Student: The target is an HTH marR-type domain-containing protein: MIFLLFNADRTVRRWIDARSADTGIGAAGAGVLFYLAGHENALIGDVTAALGASPSGISGLVNRLERGGCVTRSPDPDDARAVRLSLTPRGHASVARAHVLVGDLNEQLIAGFTASEVDVIGRWLEHVSRISINRE

The starting design is an 82-residue minibinder: SSEKEKKRLRREARRAAERFEREPGAEELIAVFYEVIRSGNAKAVTYIIAAVKYFKKEKGNNSPAIDDLIRALERFRDALEN

Predicted starting complex, target first:
Amino acid sequence: MIFLLFNADRTVRRWIDARSADTGIGAAGAGVLFYLAGHENALIGDVTAALGASPSGISGLVNRLERGGCVTRSPDPDDARAVRLSLTPRGHASVARAHVLVGDLNEQLIAGFTASEVDVIGRWLEHVSRISINRE
Amino acid sequence: SSEKEKKRLRREARRAAERFEREPGAEELIAVFYEVIRSGNAKAVTYIIAAVKYFKKEKGNNSPAIDDLIRALERFRDALEN
């Protein structure tokens, strides 16, 4: 089970990267954009935590997205050290395109499965995502 | 809602996007808008609605073409979700 999950994750990420290679966004960049689409004007620290990324990894992603015109930085008016991120119109359009690409991938992922089987798979993935693991 | 209704609303959204294309700065967005409208992906339509609304706010523009596009996209999205 766990190695199948790792291989599936790697395969999906490579598929996304291949379809978005000329944009420089990639799967990790898309994660930032998806989060910001649901969390307007978010703290960069919250984005980092939500994606499970390192501080240096997030900084590089945000730099690329800002250079690509998808994201803007602003200082937090209540904390000069805090940085807030928001989507530009191009950023929102990029999220829209990403949903089309994900929709195409989802059609391929569910091919050969019944709606009932897909529902079970979805419930299992949600269960896996909620597993609380002690960090020791 | 019928497939005929969705097809009609897609055409209306496309025509509204063609008028929006004339707005300064629309060129960076419009190819994505056509792709999304063609796809019929309701979630993606929601996000191009957001893109147009933020475009309107950022440009300070009250052009009827912008408001018409928002309305056409909202109607198309609603039909897709039924």

Where do they meet?

Tutor: Binder helices 2 and 3 lie along a mostly helical stretch of the target, from Pro89 to Val100. There the target offers small nonpolar residues such as Ala93 and Ala96, along with His92, His99, Arg90 and Arg97. Its Ala37 and Glu40 adjoin the site. All structures and effects on binding here are computed, so they are plausible guesses and not measurements.

Student: Binder Leu29, in helix 2, rests against target Pro89 and Arg90. What does L29P do?

Tutor: It comes out far behind the start in the prediction, with no reliable placement on the target. Proline lacks the backbone hydrogen that helices use for bonding, and probably cannot replace leucine's packing either.

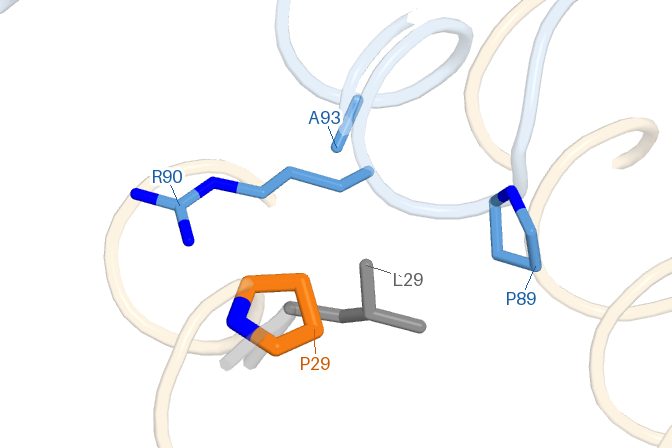
L29P near target Pro89, Arg90 and Ala93, with the old side chain gray, the new one orange and the target's residues blue. Dashes in these pictures mark polar contacts in a single prediction; some don't hold up in repeat predictions, and the text doesn't count them.

Student: In the same helix, Val32 touches target Ala93. What about V32F?

Tutor: That is expected to hurt badly. The binder's position becomes uncertain, possibly because a phenyl ring cannot fit where the helices approach so closely.

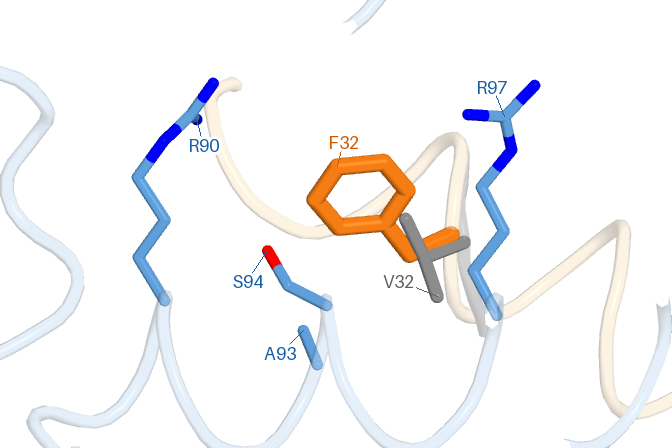
V32F beside target Arg90, Ala93, Ser94 and Arg97.

Student: A50K changes a helix 3 alanine that contacts target His92. How does it fare?

Tutor: The modelled interaction gets stronger, making this variant the running best. Lys50 still meets His92, and its longer side chain may cover more of the ring.

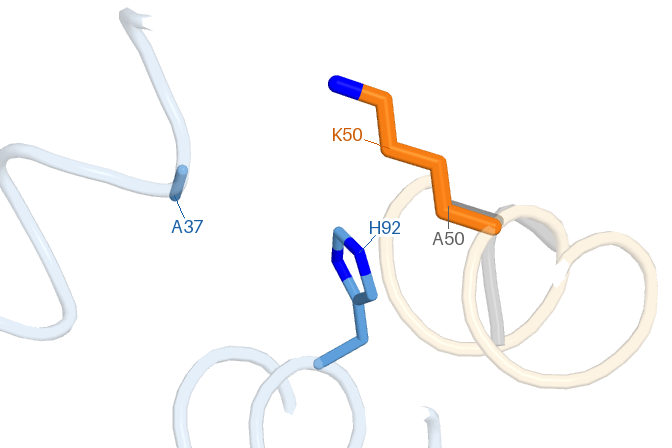
A50K with target Ala37 and His92.

Student: Building on that, what of S39E, where the helix 2 serine sits against target Val100?

Tutor: It scores far below the running best, and no convincing complex emerges. A longer, charged side chain is probably hard to accommodate against nonpolar valine.

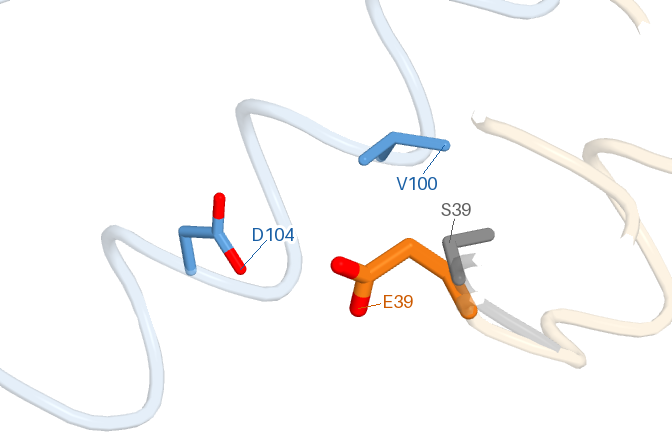
S39E near target Val100 and Asp104.

Student: Glu58, in binder helix 3, leans on target Pro89. And E58Y?

Tutor: The modelled interaction gets much weaker. Tyr58 only grazes the proline, suggesting that the rigid ring cannot follow the path of the flexible glutamate.

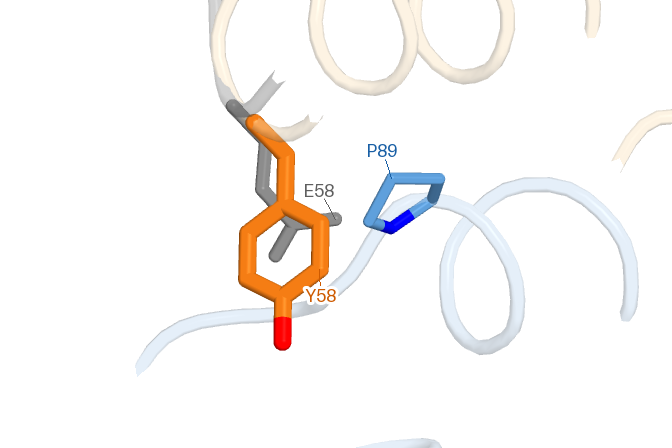
E58Y beside target Pro89.

Student: L29K returns to the leucine on target Pro89 and Arg90. What happens?

Tutor: It falls far behind in the prediction, without a dependable binding arrangement. Lysine suits helices, so the loss of leucine's nonpolar packing is a likely factor shared with L29P.

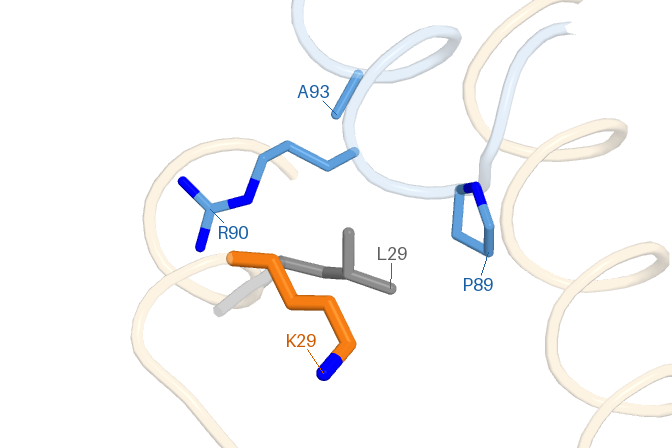
L29K with target Pro89, Arg90 and Ala93.

Student: Helix 3's Tyr54 contacts target Pro89 and His92 in the running best. What does Y54S do?

Tutor: It comes out ahead in the prediction and is carried forward with A50K. Ser54 keeps only the proline contact. Less bulk may let the helix settle more comfortably.

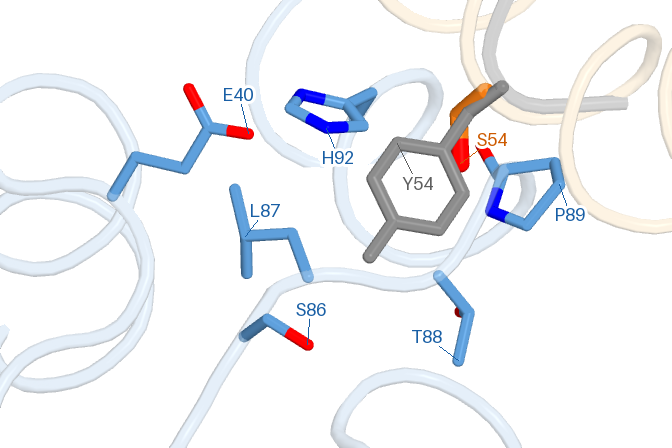
Y54S among target Glu40, Ser86, Leu87, Thr88, Pro89 and His92.

Student: And S54W, replacing that serine on target Pro89?

Tutor: It scores far below the running best, so serine stays. Trp54 touches target Pro89 and His92 and even hydrogen-bonds to the histidine. Accommodating such a large ring presumably costs more than those contacts return.

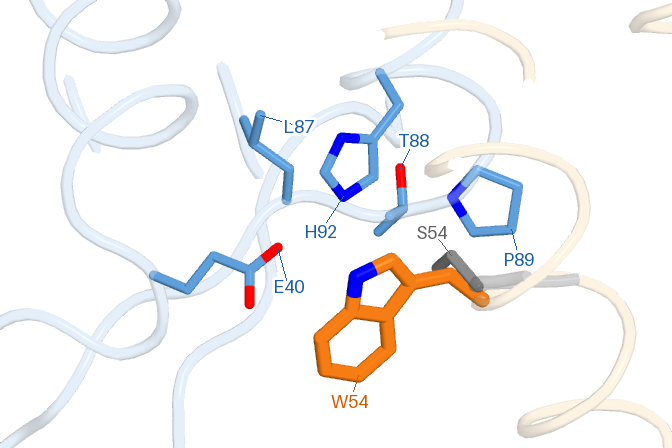
S54W among target Glu40, Leu87, Thr88, Pro89 and His92.

Student: Lys43, early in binder helix 3, lies against target His99. What about K43S?

Tutor: The prediction is about level, and lysine stays. Serine also reaches His99, so a long side chain seems unnecessary.

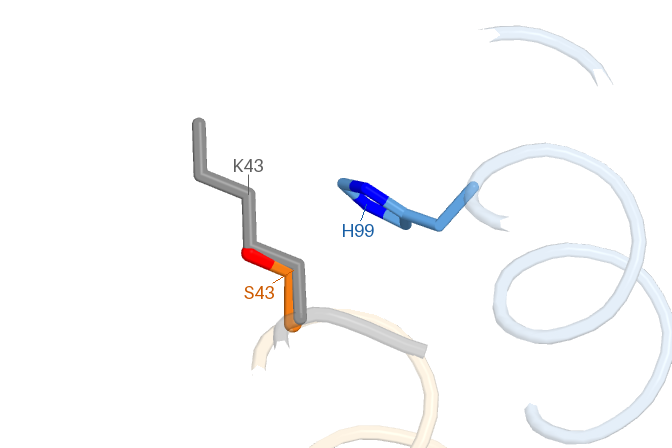
K43S beside target His99.

Student: Its neighbour Ala44 faces target Ala96. How does A44L do?

Tutor: It is expected to hurt severely. The binder has no well-defined position, probably because leucine overfills the tight space between two alanines.

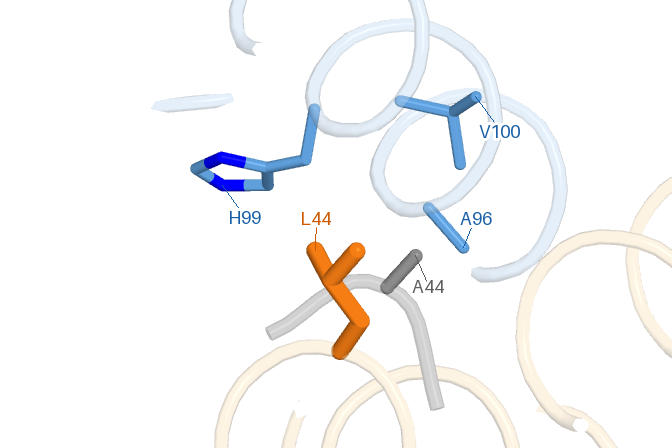
A44L near target Ala96, His99 and Val100.

Student: Binder Asn41, in the loop between these helices, hydrogen-bonds to the backbone of target His99. What does N41H change?

Tutor: It scores about the same and is not kept. His41 instead touches target Val100, Gly103 and Glu107, and hydrogen-bonds to target Asp104 through that residue's backbone and side chain. Binder Val36 gains target Val100, while binder Ala44 shifts from target Ala96 to His99. Gains and losses may cancel.

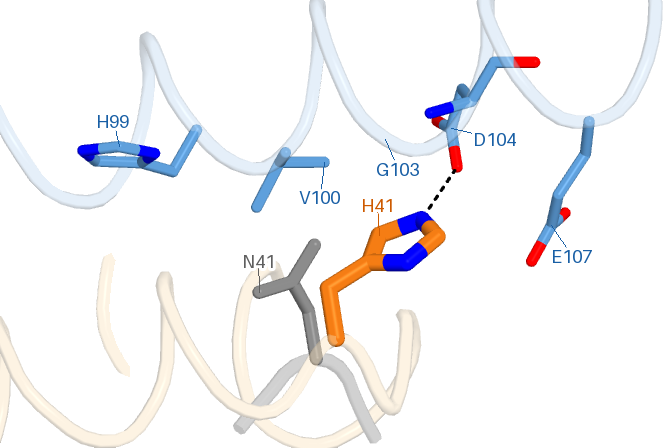
N41H with target His99, Val100, Gly103, Asp104 and Glu107.

Student: What about K43L, at the lysine touching target His99?

Tutor: The modelled interaction hardly changes, so the running best stands. Leucine keeps the contact, and extra hydrophobicity apparently adds little.

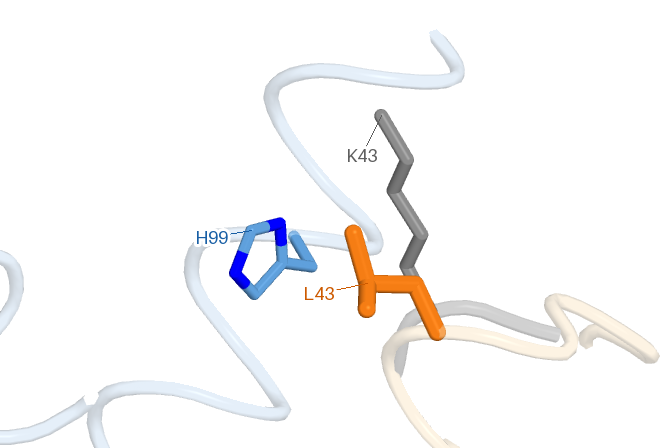
K43L beside target His99.

Student: Tyr47, in binder helix 3, spans target Ala37, Val95, Ala96 and His99. And Y47T?

Tutor: It roughly ties in the prediction and is not adopted. Thr47 meets target His92, Val95 and Ala96. Elsewhere, binder Leu29 loses target Arg90, and binder Ala51 loses target Pro89. The ring's broad reach appears dispensable.

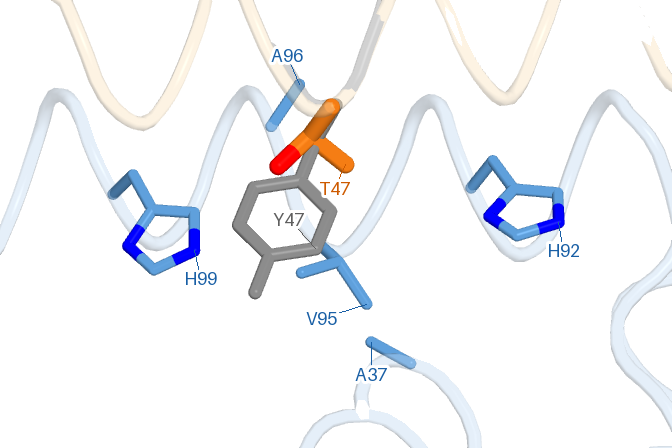
Y47T among target Ala37, His92, Val95, Ala96 and His99.

Student: Y47A replaces the same tyrosine, with the same contacts. How does it compare?

Tutor: It scores above the running best and joins A50K/Y54S. Ala47 touches target Val95 and Ala96, and binder Leu29 and Ala51 lose the same contacts as with threonine. A methyl group may fit this nonpolar patch more neatly than either a large ring or branched, polar threonine.

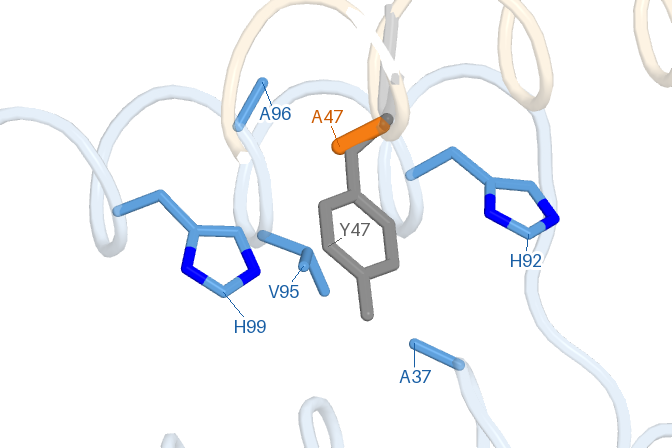
Y47A among target Ala37, His92, Val95, Ala96 and His99.

Student: Next door, binder Ile48 only brushes target Ala96. What does I48V do?

Tutor: It makes no clear predicted difference, and isoleucine remains. Valine is just as marginal to the interface, which probably explains why.

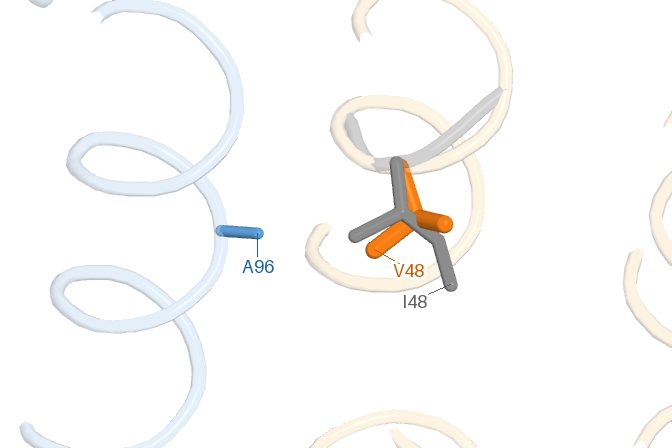
I48V near target Ala96.

Student: Binder Leu29 now contacts just target Pro89. What does L29K do in this background?

Tutor: The modelled interaction again gets much weaker. This time Lys29 does lie against the proline, but a charged side chain seems a poor substitute for leucine even when contact survives.

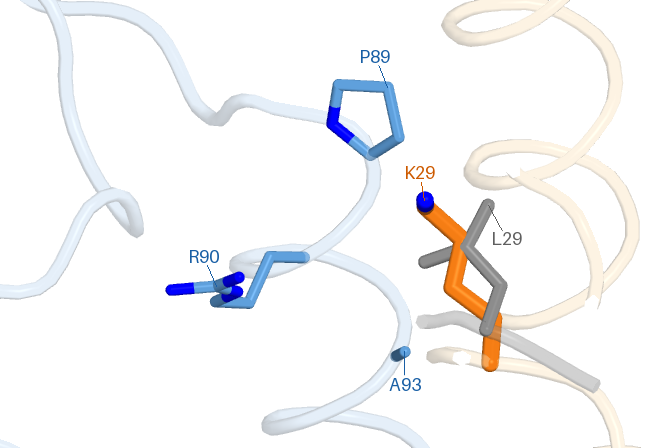
L29K with target Pro89, Arg90 and Ala93.

Student: Glu28, in binder helix 2, forms a salt bridge with target Arg90. What about E28D?

Tutor: It is expected neither to help nor to hurt much, so glutamate stays. Aspartate preserves the bridge, suggesting that either length delivers the charge.

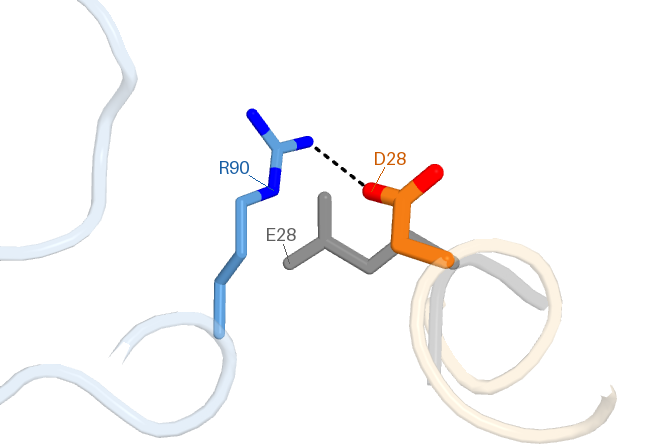
E28D beside target Arg90.

Student: In the running best, Lys50 touches target His92 and also hydrogen-bonds to the backbone of target Ala37. And K50F?

Tutor: The two score about equally, and lysine is retained. Phe50 keeps the histidine contact without the hydrogen bond. Packing between rings may make up the difference.

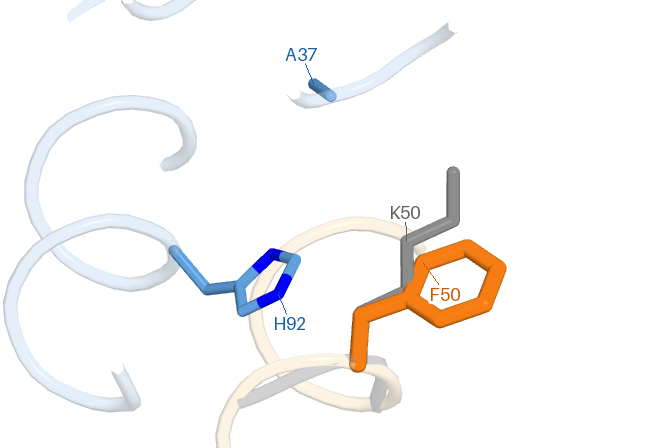
K50F with target Ala37 and His92.

Student: K43E reverses the charge of the lysine against target His99. What follows?

Tutor: The prediction barely moves, leaving the running best unchanged. Glutamate also contacts His99, so charge seems to matter little here.

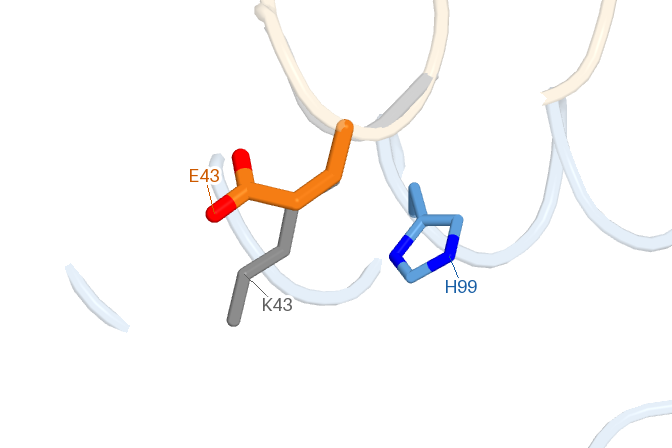
K43E beside target His99.

Student: Which design is best overall?

Tutor: Y47A/A50K/Y54S, which comes out far ahead of the start and has a confidently predicted interface. Its sequence is: SSEKEKKRLRREARRAAERFEREPGAEELIAVFYEVIRSGNAKAVTAIIKAVKSFKKEKGNNSPAIDDLIRALERFRDALEN

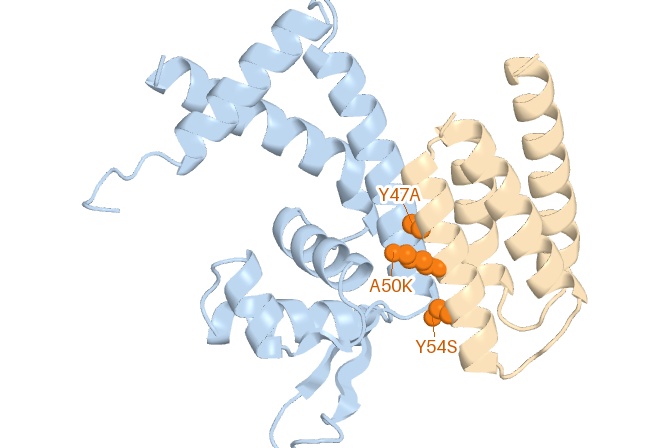
The final complex, with the target pale blue, the binder pale orange and the Y47A/A50K/Y54S side chains as orange spheres.

Student: So what does this target want from a binder?

Tutor: The predictions favor a close fit built from compact side chains. In binder helix 2, that means leucine at 29 on target Pro89, valines at 32 and 36 on target Ala93 and Ala96, and serine at 39 on target Val100. Binder Glu28 and Glu35 pair with target Arg90 and Arg97, though no variant tests removing those charges.

In helix 3, they favor alanines at 44 and 47 over target Ala96, with serine at 54 and glutamate at 58 beside target Pro89. Position 50 has room for more, with lysine or phenylalanine against target His92. Position 43 tolerates varied chemistry, and loop position 41 accepts asparagine or histidine.

They disfavor proline or lysine at 29, glutamate at 39, and bulky replacements at 32, 44, 54 and 58. On this surface, additional contacts do not by themselves mean stronger predicted binding.